# Designing a minibinder for a CzcE family protein

The target is a CzcE family metal-binding protein from Pseudomonadota.

Target sequence: MTPTQRAALFGSPAPVPTATRTITLASGMKYVNVNSGETVAFKAEAQTVAWTFLESIQGTSVRMSTILPDIPESQGIWVHVSRSKLLTP

Starting binder: QISPWRPDDSIGLAARTARVNGYDVLFARQRVRDDRGRESILARVLVFGPGDPPRIARVIILVPLDTDDPDRTVASVDNALLRAARRFRFQ

All structures and binding outcomes here are computed rather than measured.

## Design 1: Leu26Tyr, Arg44Lys

Q: Binder Leu26 packs against target Met1, Gln5 and Leu9, while binder Arg44 hydrogen-bonds to Leu9's backbone. Would you expect Leu26Tyr and Arg44Lys to help engagement?

A: No, they should hinder it badly, and the starting binder remains the parent sequence, the best so far. No reliable complex is predicted. Tyrosine may crowd leucine's site, or lysine may miss the hydrogen bond.

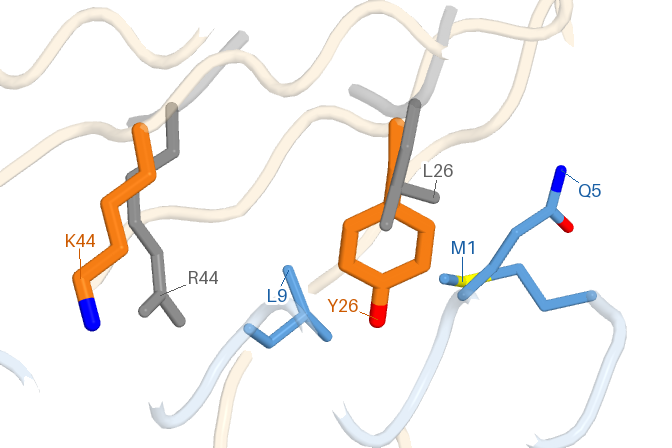
Leu26Tyr and Arg44Lys near target Met1, Gln5 and Leu9, with old side chains gray, new ones orange and target residues blue. In every panel, a dashed line is a polar contact in that particular model; the description keeps to bonds found in a majority of the models.

## Design 2: Ala28Thr, Arg44Gln, Leu46Ile

Q: Ala28 grazes target Leu9, Arg44 bonds to its backbone, and Leu46 packs against target Ala8 and Leu9. With Ala28Thr, Arg44Gln and Leu46Ile, is predicted binding stronger or weaker?

A: Stronger, and all three carry forward. Thr28 still grazes Leu9, Gln44 brushes target Leu54, and Ile46 keeps Ala8, while binder Ile11 gains Leu9. Threonine and isoleucine favor strands and may steady the sheet. Arg44's hydrogen bond appears dispensable.

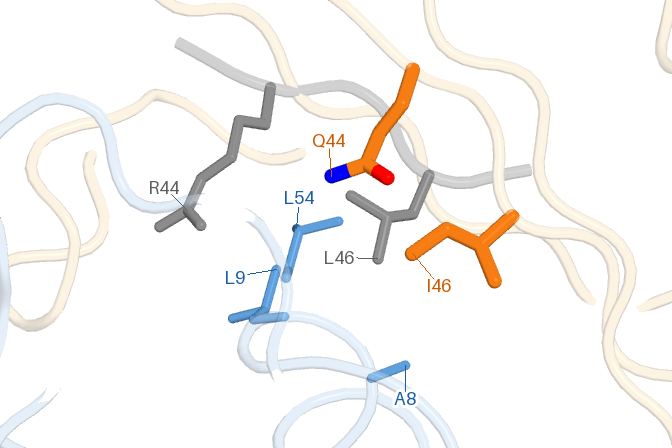
Leu46Ile and Arg44Gln with target Ala8, Leu9 and Leu54.

## Design 3: Ile11Leu, Pro54Leu

Q: In the binder's loops, Ile11 rests on target Leu9 and Phe10, and Pro54 on target Thr4. Any binding benefit from Ile11Leu and Pro54Leu?

A: Yes, a predicted benefit, so both join the parent sequence. Leu11 keeps only Phe10, and binder Leu54 still meets Thr4. These contacts do not explain the gain.

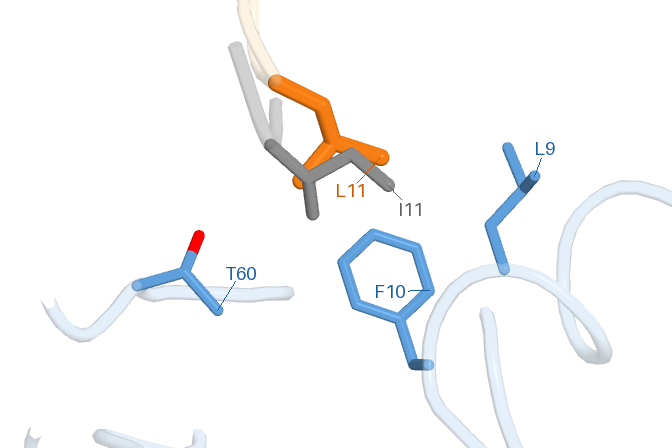
Ile11Leu with target Leu9, Phe10 and Thr60.

## Design 4: Ala15Leu, Gln30Glu, Ile60Val

Q: Ala15 skims target Met1, Gln30 has no lasting contact, and Ile60 brushes target Leu54. Might Ala15Leu, Gln30Glu and Ile60Val make a weaker binder?

A: Yes, it is predicted to be weaker, and the parent sequence stays. Leu15 skims Met1 and Leu9, and the other two contact patterns are unchanged. Binder Leu26 loses target Gln5 and Phe48 loses target Thr4, perhaps because the bulkier Leu15 nudges the target's helix.

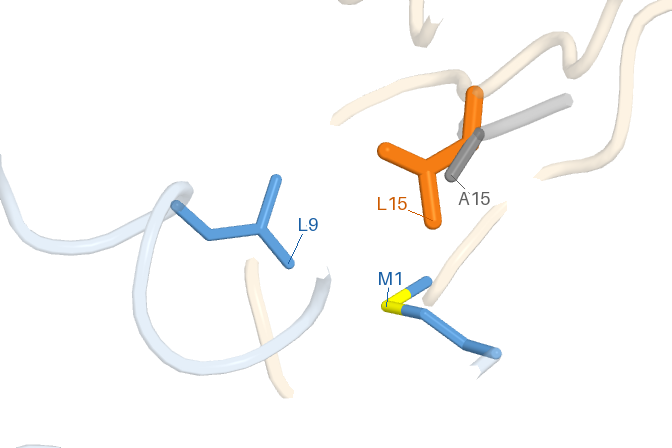
Ala15Leu with target Met1 and Leu9.

## Design 5: Ser10Glu, Ile60Val

Q: Loop residue Ser10 grazes target Thr60, and Ile60 grazes target Leu54. Would the Ser10Glu, Ile60Val variant bind less well than the parent sequence?

A: Yes, less well by prediction, so it is dropped. Glu10 only brushes target Arg6, without a salt bridge, and Val60 still grazes Leu54. Such light contacts leave the cause unclear.

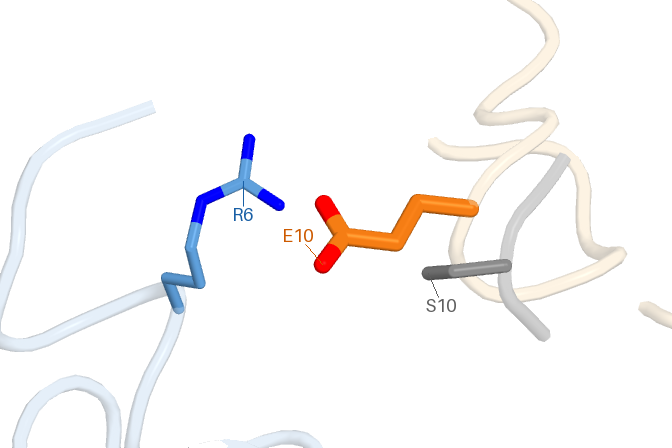
Ser10Glu with target Arg6.

## Design 6: Leu42Phe, Ile46Gly

Q: On one binder strand, Leu42 packs against target Ile57 and Ile46 against target Ala8. Would you expect Leu42Phe and Ile46Gly to help?

A: No, they should greatly hinder engagement, and neither is kept. The modelled placement becomes uncertain. Glycine removes the side chain covering Ala8 and may loosen the strand, while phenylalanine could crowd Ile57.

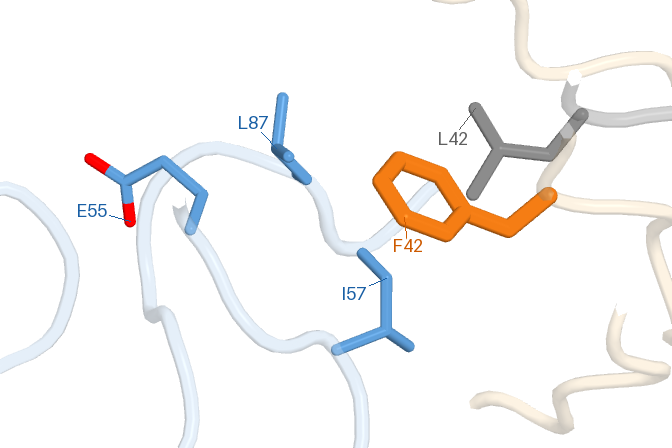
Leu42Phe with target Glu55, Ile57 and Leu87.

## Design 7: Asp9Pro, Gln44Arg, Ile60Val

Q: Asp9 makes no steady contact, while Gln44 and Ile60 lightly touch target Leu54. Do Asp9Pro, Gln44Arg and Ile60Val give a stronger or weaker binder?

A: Much weaker, as modelled, so the parent sequence stands. The binder shifts: Arg44 merely grazes target Leu9, and neither Pro9 nor Val60 holds a contact. Proline may distort the loop beside binder Asp8, which pairs with target Arg6.

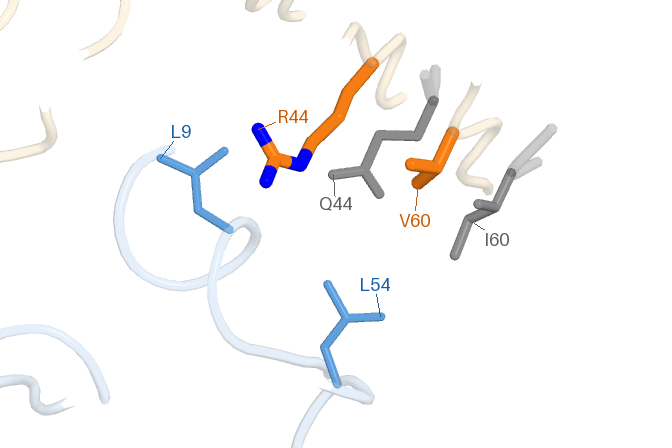
Gln44Arg and Ile60Val with target Leu9 and Leu54.

## Design 8: Asp8Pro, Arg58Pro

Q: Asp8 forms a salt bridge with target Arg6. Arg58 hydrogen-bonds to target Ser12 and the backbone of Ala8 and Gly11, and packs against target Gly11 and Leu54. Any benefit from Asp8Pro and Arg58Pro?

A: None. The pair is a severe predicted liability and is discarded. No dependable binding arrangement emerges. Proline can replace neither side chain's polar bonds and, lacking a backbone NH, probably disrupts both strands.

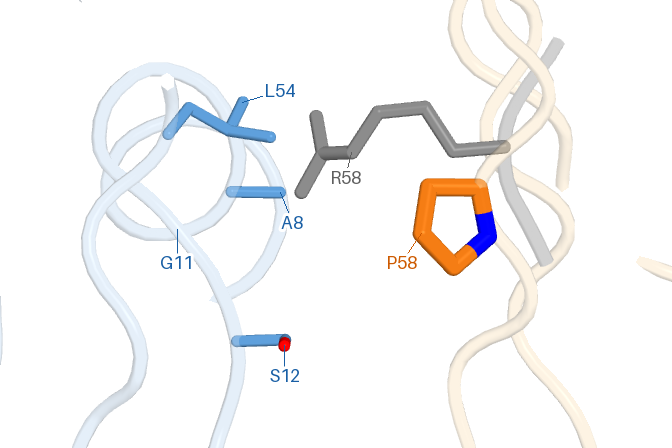
Arg58Pro with target Ala8, Gly11, Ser12 and Leu54.

## Design 9: Ser10Glu, Leu42Gln

Q: Ser10 skims target Thr60, and Leu42 sits against target Ile57. Could you tell me whether Ser10Glu and Leu42Gln weaken binding?

A: Not weaker; predicted to be stronger, in fact, and this becomes the parent sequence. Glu10 forms a salt bridge with target Arg63, while Gln42 only skims Ile57. Binder Leu11 gains target Arg6, and Val32 and Arg33's backbone engage target Gln58, though Arg58 loses target Ser12. The charge pairing plausibly helps, but Glu10 lacked it in design 5, so its value seems to depend on the accompanying substitution.

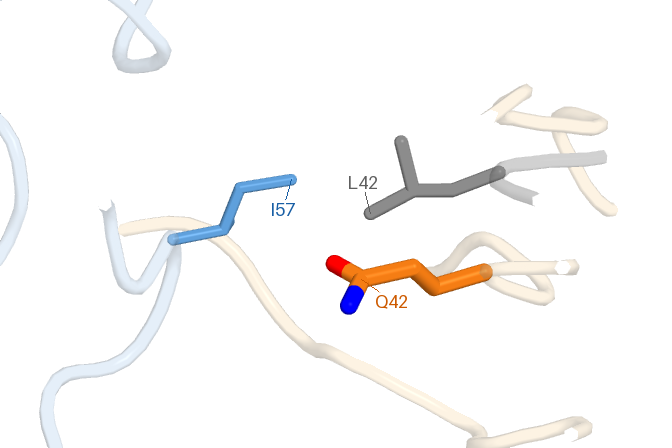
Leu42Gln with target Ile57.

## Design 10: Leu26Gln, Arg33Ala

Q: Leu26 covers target Met1, Gln5 and Leu9, and Arg33's backbone hydrogen-bonds to target Gln58 and Arg83. Would the Leu26Gln, Arg33Ala variant bind less well?

A: Yes, far less well in the prediction, and it is set aside. The binder finds no convincing position. Alanine retains the backbone groups, so suspicion falls more on polar glutamine facing a largely hydrophobic patch.

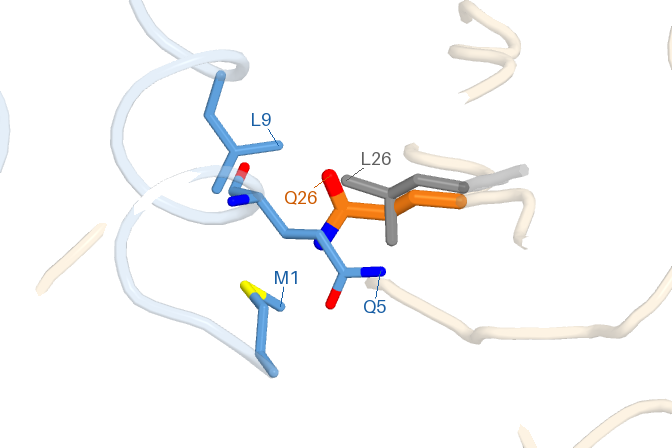
Leu26Gln with target Met1, Gln5 and Leu9.

## Design 11: Leu13Met, Arg33Trp

Q: Leu13 brushes target Leu9, and Arg33 bonds through its backbone to target Gln58 and Arg83. Would you expect Leu13Met and Arg33Trp to aid engagement?

A: No, they should hinder it greatly, leaving the parent sequence unchanged. Met13 and Leu11 pack against Leu9 and Arg58 regains target Ser12, but Trp33 only grazes Gln58, Leu11 loses target Arg6, and Asp35 loses Arg83. Tryptophan's bulk may unseat this edge of the interface.

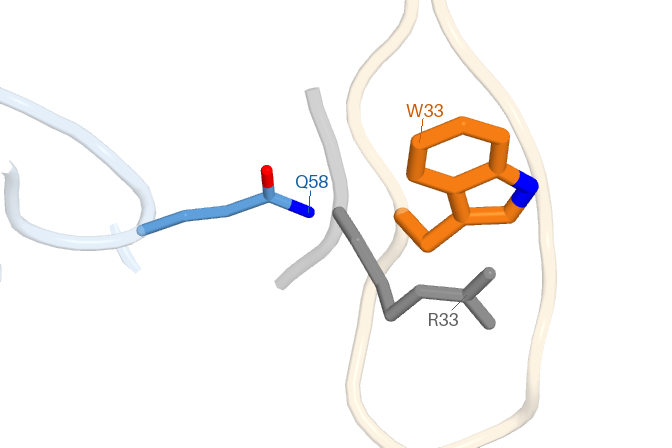
Arg33Trp with target Gln58.

## Design 12: Leu11Phe, Leu26Phe

Q: Leu11 packs against target Arg6 and Phe10, and Leu26 against target Met1, Gln5 and Leu9. Is the Leu11Phe, Leu26Phe variant stronger or weaker than the parent sequence?

A: Far weaker by prediction, so both leucines stay. The binder moves: Phe11 loses steady contact, Phe26 loses Leu9, and Ile46 trades target Ala8 for Leu9. Asp24 bonds to target Gln5 and Asp35 pairs with target Arg83, but the rings probably fit the helix poorly.

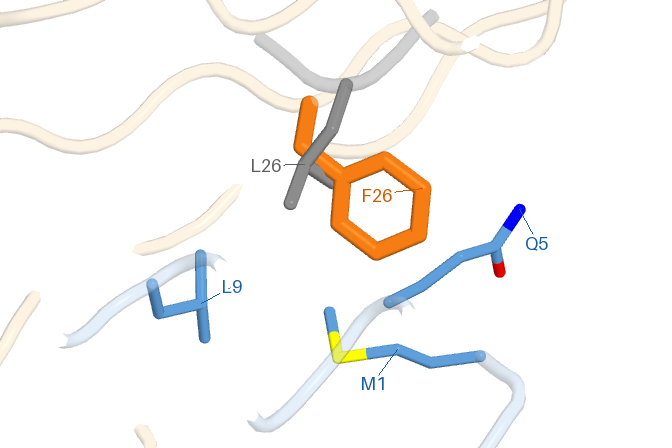
Leu26Phe with target Met1, Gln5 and Leu9.

## Design 13: Leu13Tyr, Arg36Ile, Phe48Tyr

Q: Leu13 grazes target Leu9, Arg36 has no stable contact, and Phe48 lies against target Gln5 and Ala8. Any benefit from Leu13Tyr, Arg36Ile and Phe48Tyr?

A: None. They are a major predicted liability and are rejected. The complex cannot be modelled with confidence. Either tyrosine might bury a hydroxyl without a partner.

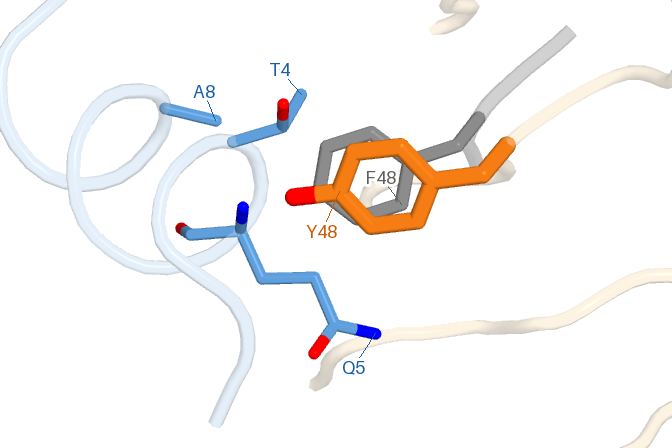
Phe48Tyr with target Thr4, Gln5 and Ala8.

## Design 14: Asp35Glu, Phe48Leu

Q: Asp35 rests on target Arg83, and Phe48 on target Gln5 and Ala8. I wonder, do Asp35Glu and Phe48Leu weaken binding?

A: Yes, predicted binding is weaker, and neither carries forward. Glu35 keeps Arg83, but Leu48 holds only Gln5. Although binder Ile56 picks up Ala8 and Ile46 gains target Leu9, leucine may cover the helix less well than a flat ring.

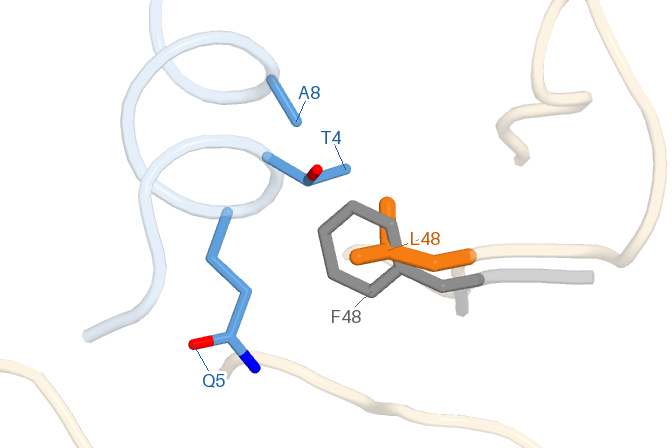
Phe48Leu with target Thr4, Gln5 and Ala8.

## Design 15: Leu11Gly, Ala15Leu, Leu54Phe

Q: Leu11 packs against target Arg6 and Phe10, Ala15 skims target Met1, and binder Leu54 skims target Thr4 and Pro13. Would Leu11Gly, Ala15Leu and Leu54Phe leave the binder binding less well?

A: Yes, it is expected to, so the parent sequence holds. Gly11 only brushes target Thr60 and Ser61, Phe54 grazes Thr4, and Ile60 loses target Leu54. Leu15 gains target Leu9, while Glu10 and Asp24 bond to target Thr66 and Gln5, respectively. These gains probably cannot replace Leu11's packing.

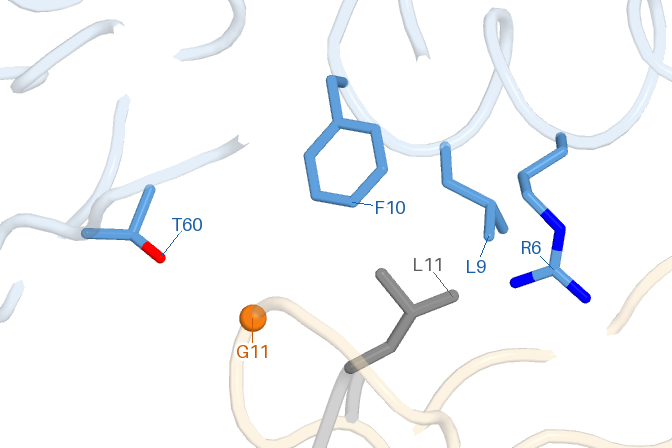
Leu11Gly with target Arg6, Leu9, Phe10 and Thr60.

## Design 16: Arg33Tyr, Leu54Phe

Q: Arg33's backbone bonds to target Gln58 and Arg83, and binder Leu54 brushes target Thr4 and Pro13. Would you expect Arg33Tyr and Leu54Phe to help?

A: No, they should hinder engagement, and neither is retained. Tyr33 keeps the backbone bonds, and Phe54 packs against target Thr4, Pro13 and Trp51. The contacts offer no explanation for the decline.

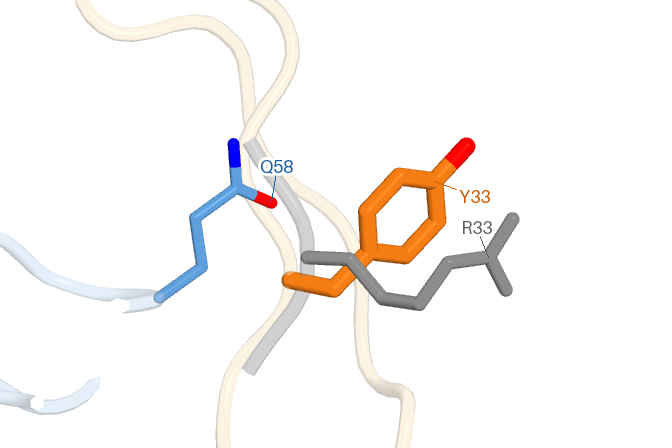
Arg33Tyr with target Gln58.

## What this target wants

Design 9 is the best overall, with a confidently modelled interface and much better predicted binding than the start. It carries Ser10Glu, Ile11Leu, Ala28Thr, Leu42Gln, Arg44Gln, Leu46Ile and Pro54Leu.

Final binder: QISPWRPDDELGLAARTARVNGYDVLFTRQRVRDDRGRESIQAQVIVFGPGDPLRIARVIILVPLDTDDPDRTVASVDNALLRAARRFRFQ

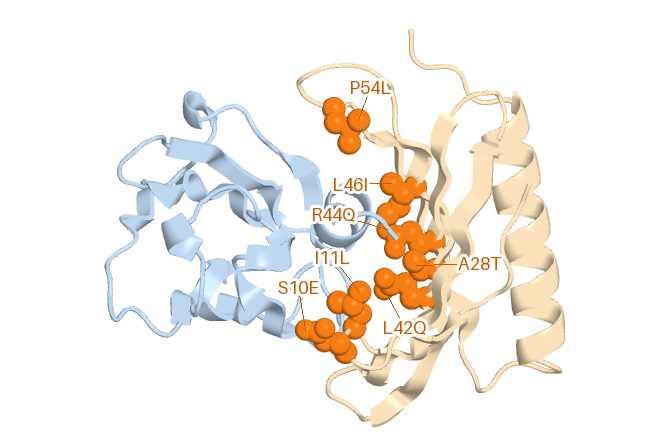
The final complex, with the target pale blue, the binder pale orange and side chains that differ from the start as orange spheres.

The predictions favor hydrophobic cover for the target's N-terminal helix: binder Leu11 on Arg6 and Phe10, Leu26 on Met1, Gln5 and Leu9, Ile46 on Ala8, and Phe48 on Gln5 and Ala8. Aliphatic Val32, Ile60 and Leu62 cover the target loop bearing Leu54 and Ile57.

They also favor acidic residues at binder positions 8 and 10, opposite target Arg6 and Arg63. Binder Arg58 bonds to the backbone of target Ala8 and Gly11, and Arg33's backbone holds target Gln58 and Arg83.

Because substitutions always came in groups, individual blame is uncertain. The predictions nonetheless argue against aromatic or polar residues at binder position 26, glycine at 11 or 46, proline at 8, 9 or 58, leucine at 15, valine at 60, and replacing Arg33 or Phe48.